# Design review: a minibinder for gamma-glutamylcyclotransferase

A loop tyrosine stood out in the modelled binding site on gamma-glutamylcyclotransferase from Burkholderiaceae, sharing that surface with a cluster of glutamates and several isoleucines. All structures and outcomes here were computed, so every effect on binding is a prediction.

Target sequence: MTTAMHDTSGIGEGNEGGDHEAARDDACHAFVYGTLRAGEINDMRLAAARHGIAAPIYVGTTSLGGRLYDFGAYPGMVLARADEGGASRVVGDVYRIPAALVPVLDEIEEVYPGEPGRFVREVHEVECGGTTYACIVYPVSESAVVRLPRIDGGDWVAYRRARDGADTSGVSGAPAISEDASRKALNERQAS

Starting binder, 63 residues: PSPAAAAARRYRYREYRRLLRYAILKSGDPEAVLREFKRLLAEADGDFTDEDAEQMFNEVRAL

Modelled complex:
Amino acid sequence: MTTAMHDTSGIGEGNEGGDHEAARDDACHAFVYGTLRAGEINDMRLAAARHGIAAPIYVGTTSLGGRLYDFGAYPGMVLARADEGGASRVVGDVYRIPAALVPVLDEIEEVYPGEPGRFVREVHEVECGGTTYACIVYPVSESAVVRLPRIDGGDWVAYRRARDGADTSGVSGAPAISEDASRKALNERQAS
Amino acid sequence: PSPAAAAARRYRYREYRRLLRYAILKSGDPEAVLREFKRLLAEADGDFTDEDAEQMFNEVRAL
Repeated sequence: MTTAMHDTSGIGEGNEGGDHEAARDDACHAFVYGTLRAGEINDMRLAAARHGIAAPIYVGTTSLGGRLYDFGAYPGMVLARADEGGASRVVGDVYRIPAALVPVLDEIEEVYPGEPGRFVREVHEVECGGTTYACIVYPVSESAVVRLPRIDGGDWVAYRRARDGADTSGVSGAPAISEDASRKALNERQAS
Repeated sequence: PSPAAAAARRYRYREYRRLLRYAILKSGDPEAVLREFKRLLAEADGDFTDEDAEQMFNEVRAL
């Protein structure tokens, strides 16, 4: 069970040495590892544009300790616990984002106050280019990934392209609705 | 239905809506996506009707 109920003050306040936009109280950072990445179906830059929100600023690509799993249409990352060796890494992009974008990301990831969901919003330190950022991250729990295929390279974009080719049009009308939802619903009984 | 069954149904509803959103984002024809989604959902999960699929569709459009 991920209790991860950190204070919601996830809005960033840092001054970043390599990124000289004036850090006003409405900016923060995100580490995105799956469908929110550039060129993926939920590309965060396109989501911001659809909502009239200022474009996220790419900081860099790095990794975070954890394991990545394949839910079919999207991945889920389980963060490394402190007592794990930390050898497994998940590749992701760090962005500086307007705080106004966070509710949009929550909606995309189906994160709702007081309701259990597949993803949770947490803040974690992410090292990128010699700088450490407090990043919004959307991990999943250990229980959510039972019996799912592991993505050993930890890189969703590389994995998805190898699995599906560069073009995703061949997956039309074939979401893994029954298998994925049924398994998660059974697991959810224990969490409530 | 029990509170646990209702919660499980709400969870499945949100997951199906997420998959519908992905399909719409890939397609230039959302209405064709909705028709196919209704067919697949009815085959996959008898707890959900065409009206449920239409509600999901309307909600996805608001995003």

The binder used mainly its first helix. Its E15, R18 and Y22 gathered around that tyrosine, target Y74, while its R14, R17 and R18 paired with target E115, E110 and E109, respectively. Each variant was made from, and compared with, the parent sequence, meaning the best design at that point.

## 1. R21Q/E36N

R21Q/E36N ranked far lower than the starting design. Binder R21 had sat near the like charge of target R50, and E36, on the second helix, had no consistent partner. Glutamine might have been expected to ease the repulsion, yet the variant could not be placed reliably on the target. Neither replacement could be blamed alone, and both were dropped.

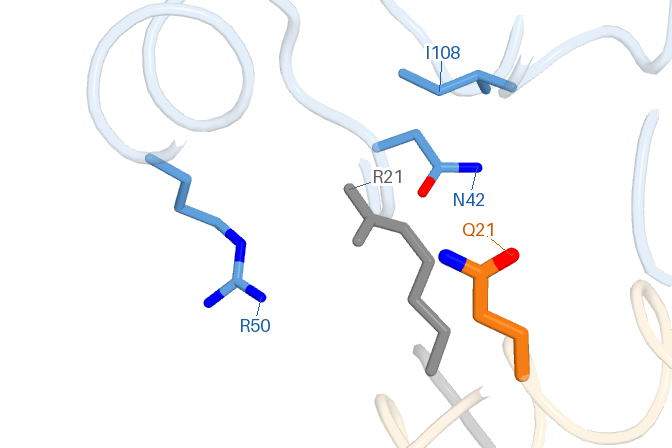
R21Q near target N42, R50 and I108, with the old side chain gray, the new one orange and target residues blue. Only one of the repeated predictions is pictured each time, with dashes for its possible hydrogen bonds; the text goes by what most predictions agree on, which may be fewer bonds.

## 2. E15D/R17F

With E15D/R17F, predicted binding was greatly reduced. Binder E15 had hydrogen-bonded to target Y74 and formed a salt bridge with R118, while binder R17 had engaged target E110 and Y112. No dependable binding arrangement emerged. Aspartate has less reach than glutamate, and phenylalanine offers neither charge nor a side-chain hydrogen bond, so either could have disrupted this polar network.

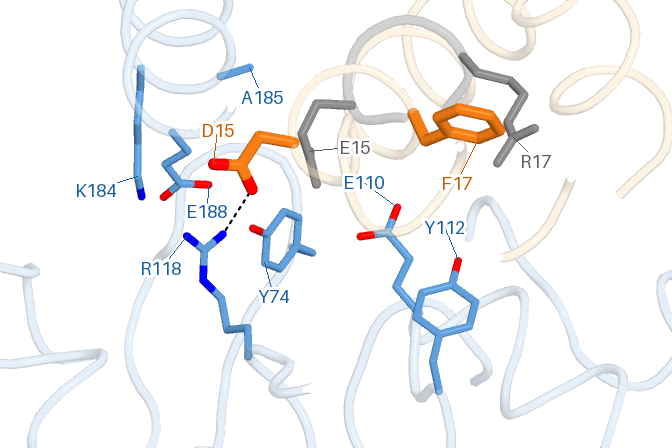
E15D/R17F with target Y74, E110, Y112 and R118.

## 3. Y11F

Y11F came out ahead in the prediction and was carried forward. Near the start of the first helix, the ring still lay against target G117 and R118, although removing the hydroxyl ended a hydrogen bond to R118. The binder shifted, bringing its L40 against target I177. Ring packing apparently mattered more here than the hydrogen bond.

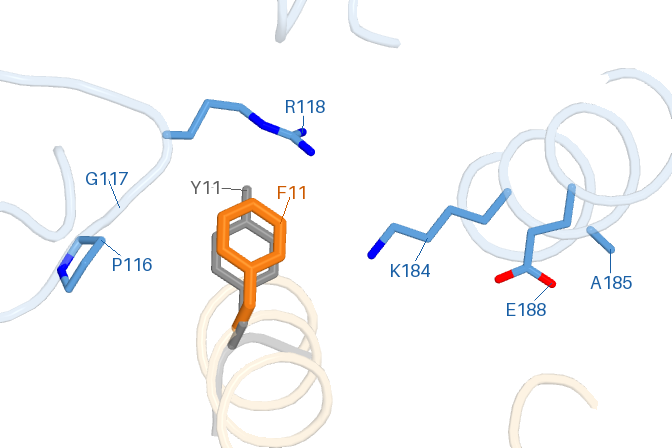
Y11F beside target P116, G117 and R118.

## 4. R21D/A44T

R21D/A44T was a much poorer predicted binder than the new parent sequence. Binder R21 had only grazed target N42 and I108, and A44, on the second helix, had no lasting contact. The variant found no trustworthy placement. Aspartate may have been unwelcome near the target's glutamates, but these sparse contacts did not explain so large a loss.

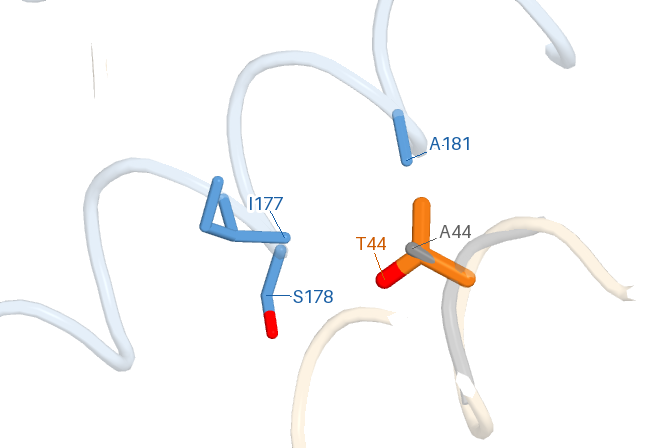
A44T, with the variant laid onto the earlier design's pose, near target I177, S178 and A181.

## 5. R14H

R14H improved predicted binding and joined Y11F in the parent sequence. The arginine had rested on target Y112, paired with E115 and hydrogen-bonded to the P116 backbone. Histidine instead packed against and hydrogen-bonded to both target E110 and Y112. As the binder moved, its R10 took over the salt bridge to target E115. The compact polar ring probably suited this loop while letting a neighbour supply the charge.

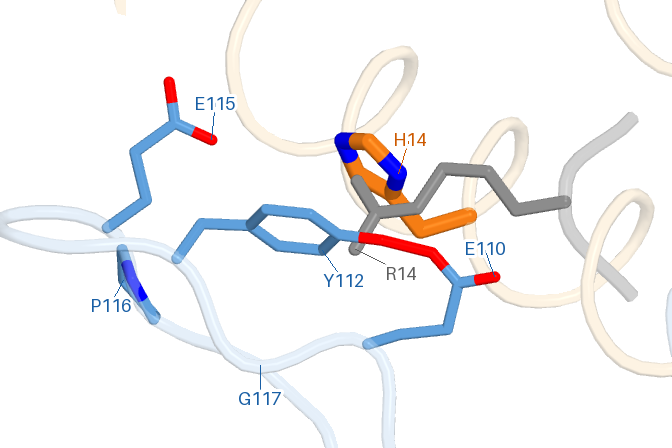
R14H among target E110, Y112, E115 and P116.

## 6. R17A/L25I

For R17A/L25I, predicted affinity was far lower. Alanine at binder position 17 gave up the salt bridge to target E110 and the hydrogen bond to Y112. Farther along the helix, L25 had packed against target I41, whereas isoleucine only brushed I41 and N42. Losing the charged contact was a plausible cause, though looser packing may have contributed.

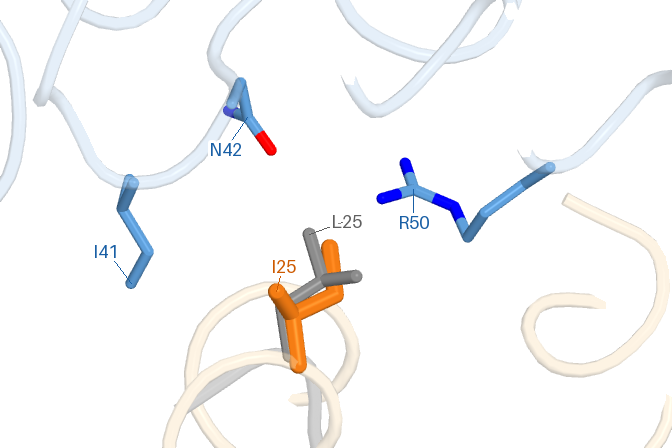
L25I, with the old binder laid onto the new pose, near target I41, N42 and R50.

## 7. E36Y/A44S

E36Y/A44S fell far behind in the prediction. In this parent sequence, binder E36 lay against target I177, and binder A44 touched target L186 and made a backbone hydrogen bond to Q190. Tyrosine lost the I177 contact, and serine had only a backbone bond to target R189. Binder E15 also lost its bond to target Y74, suggesting that second-helix replacements could disturb the main binding face.

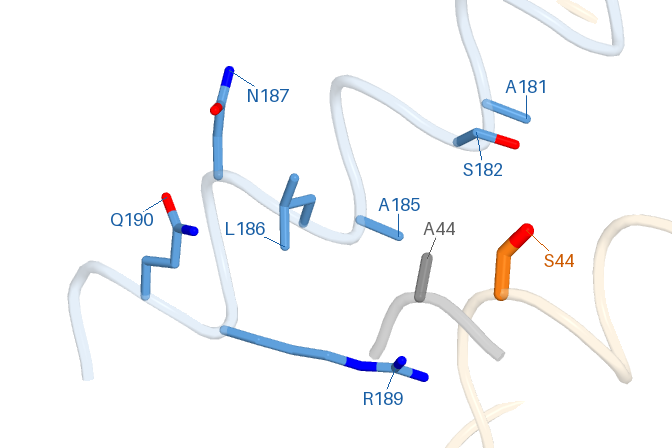
A44S with target L186, R189 and Q190.

## 8. E36I/A44L

E36I/A44L ranked much lower than the parent sequence. Isoleucine did not maintain contact with target I177, and leucine merely skimmed target R183, N187 and Q190, without alanine's packing or backbone bond. Added hydrophobic bulk thus bought no snug fit. A small residue may have suited position 44, but no variant changed it alone.

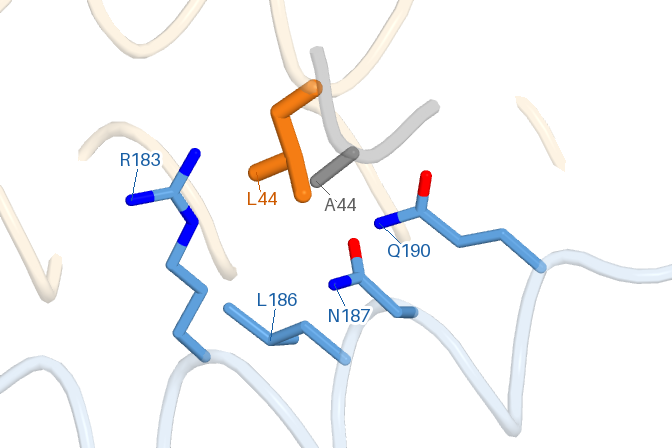
A44L near target R183, L186, N187 and Q190.

## 9. R17K/A23D

R17K/A23D was a better predicted binder, and both replacements entered the parent sequence. Lysine preserved the salt bridge to target E110 and the hydrogen bond to Y112, and added packing against E110. Binder A23 had touched target I177, whereas aspartate lay against P175 and A176 and hydrogen-bonded to the A176 backbone. Binder R21 also gained a bond to the target E107 backbone. The extra polar anchoring may have helped, but credit belonged to the pair.

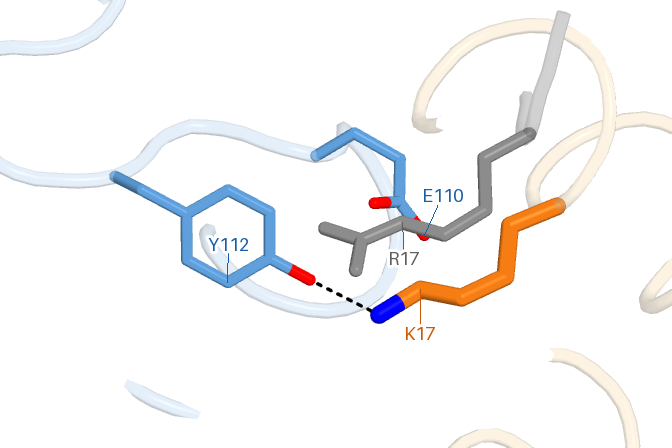
R17K beside target E110 and Y112.

## 10. E36R/L40S

E36R/L40S left predicted binding essentially unchanged and was not kept. Binder L40 had packed against target P175 and I177, while binder E36 had scarcely reached P175. Neither new side chain held a contact, and binder L19 lost some packing too. These contacts appeared dispensable, or were offset as binder Y22 regained target I41.

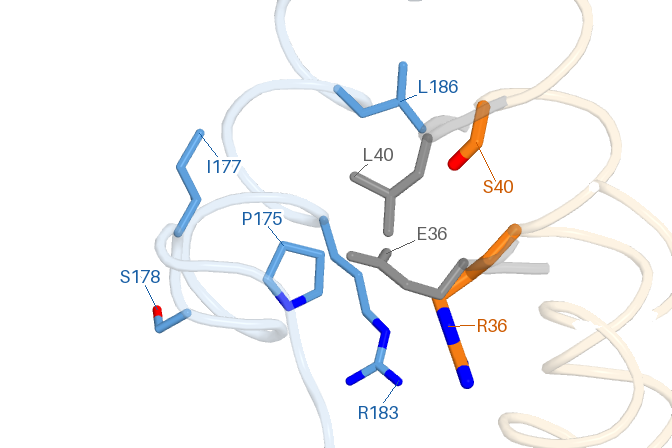
E36R/L40S near target P175, I177, R183 and L186.

## 11. Y22N

Y22N lowered predicted affinity. The binder's tyrosine had spread across target N42, A73, Y74 and A176. Asparagine touched target I41 and hydrogen-bonded to N42 but no longer covered the rest of that patch. A small amide seemed a poor substitute for a broad aromatic surface.

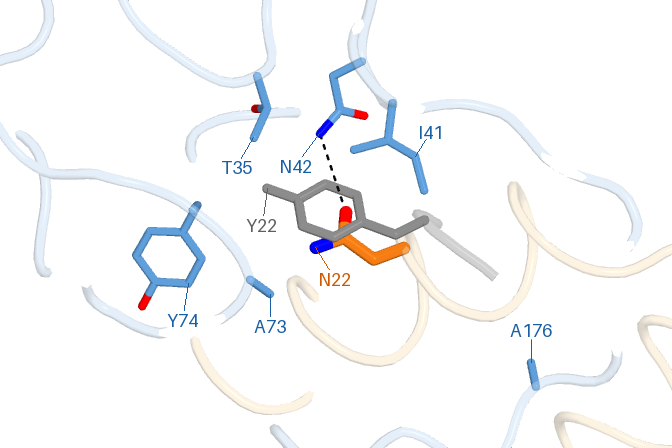
Y22N among target I41, N42, A73, Y74 and A176.

## 12. L40S

L40S alone ranked about level with the parent sequence, which was retained. Serine gave up leucine's packing on target P175 and I177, keeping only a glancing contact with the latter. This supported the inference that binder position 40 contributed little, despite lying at the interface.

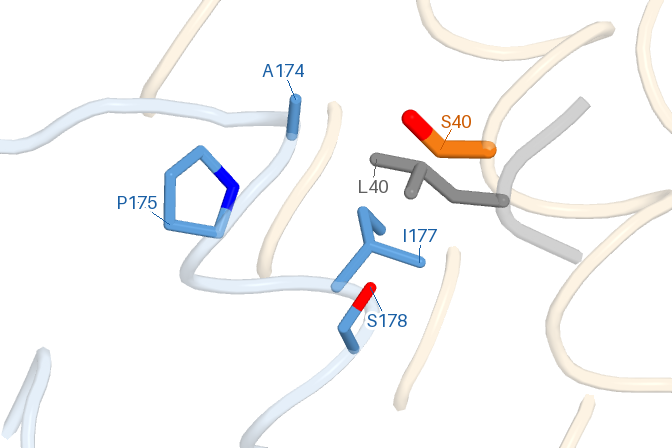
L40S beside target A174, P175, I177 and S178.

## 13. R21E

R21E sharply reduced predicted binding. By this stage binder R21 hydrogen-bonded to the target E107 backbone, lay against I108 and formed a salt bridge with E110. Glutamate held no stable contact, and the binder adopted a different pose. Repulsion from the acidic patch was the likely reason, consistent with the earlier variant containing R21D.

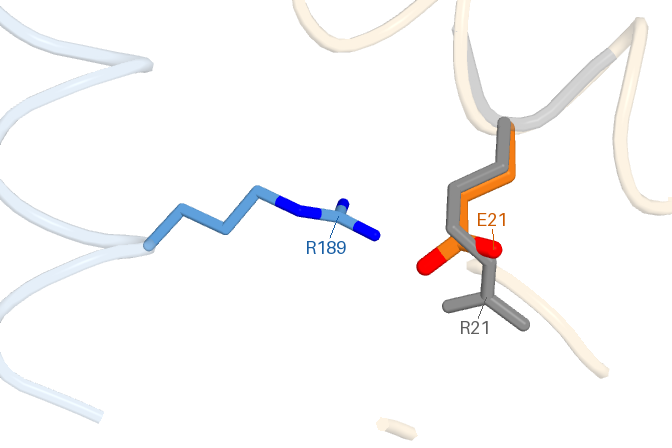
R21E, with the old binder laid onto the new pose, shown with target R189.

## 14. H14R/R21H

H14R/R21H came out far behind in the prediction. Arginine at binder position 14 recovered its salt bridge to target E115 but lacked histidine's hydrogen bond to E110. Histidine at 21 made only faint contact with target N42, R50 and I108, and the binder shifted. Both replacements removed polar links to target E110, and since R14 had already ranked below H14, both may have cost something.

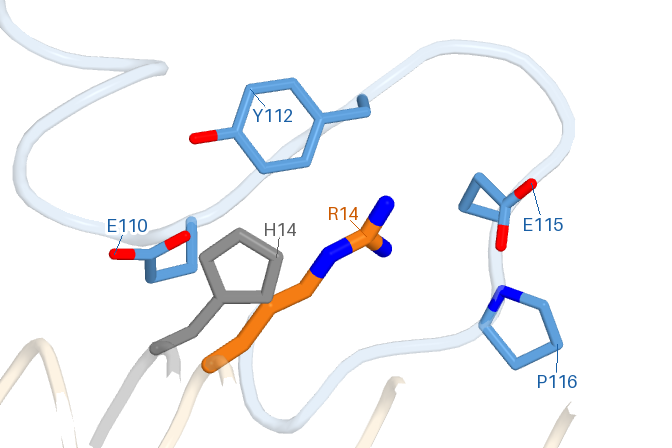
H14R with target E110, Y112, E115 and P116.

## 15. R21Y

R21Y made a poorer predicted binder. Tyrosine kept the packing against target I108 and added a hydrogen bond to N42, but lost the links to E107 and E110. Binder R18 also lost its salt bridge to target E109. The ring apparently replaced arginine's bulk without making up for its charge.

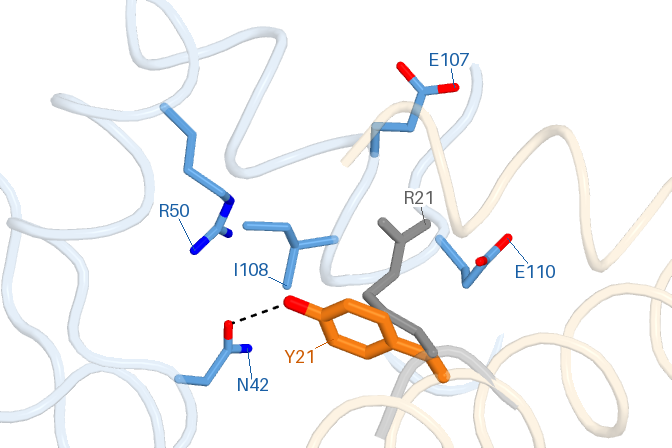
R21Y among target N42, R50, E107, I108 and E110.

## 16. R18Q

With R18Q, predicted affinity was much lower. Binder R18 had nestled among target Y74, E109, E110 and F119, holding E109 through both a salt bridge and a bond to its backbone. Glutamine retained only the packing on Y74 and E110. The binder shifted and its F11, H14 and E15 each lost a contact, suggesting that the long, charged side chain helped position the whole helix.

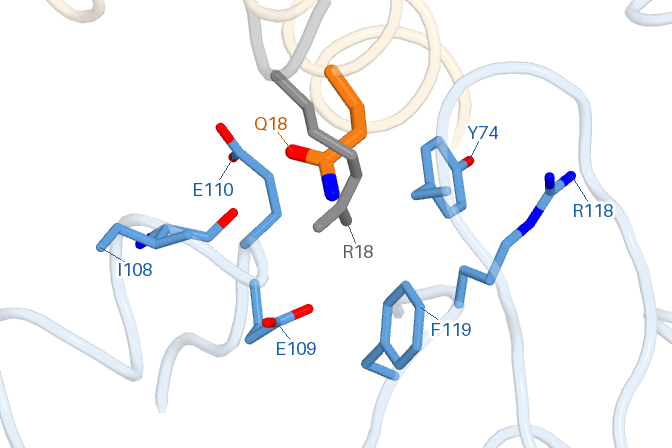
R18Q with target Y74, E109, E110 and F119.

## The final design and what the target wants

The best design carried Y11F/R14H/R17K/A23D. It ranked far higher than the start, and its interface was predicted with confidence.

Final sequence: PSPAAAAARRFRYHEYKRLLRYDILKSGDPEAVLREFKRLLAEADGDFTDEDAEQMFNEVRAL

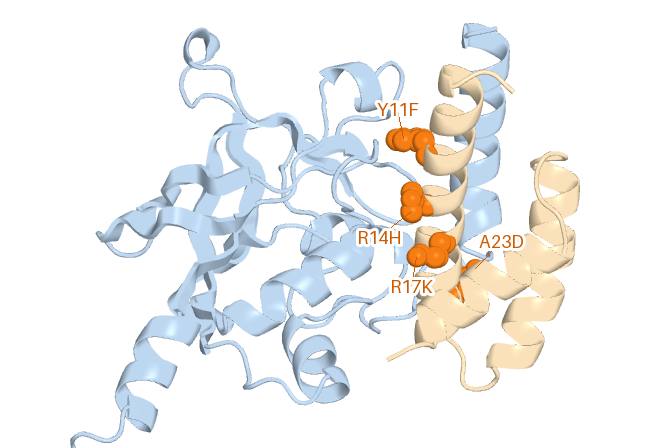
The final complex, with the target pale blue, the binder pale orange and side chains that differ from the start as orange spheres.

The predictions favored a helix presenting positive side chains to the target's acidic stretch. Arginine at binder positions 18 and 21, engaging target E109 and E110, had the clearest support from single replacements. Histidine was preferred to arginine at 14, and phenylalanine to tyrosine at 11. An aromatic ring at 22 suited the patch around target Y74. Lysine at 17 and aspartate at 23 were favored as a pair, while binder E15 and L25 made plausible contacts that were never tested separately.

The predictions disfavored acidic or neutral replacements at 21, a shorter neutral residue at 18 and a small amide at 22. Variants that removed the charge at 17 or enlarged A44 also ranked far lower, though always alongside another replacement. Binder position 40 tolerated serine, making it a reasonable place to vary while preserving the first helix's charged and aromatic face.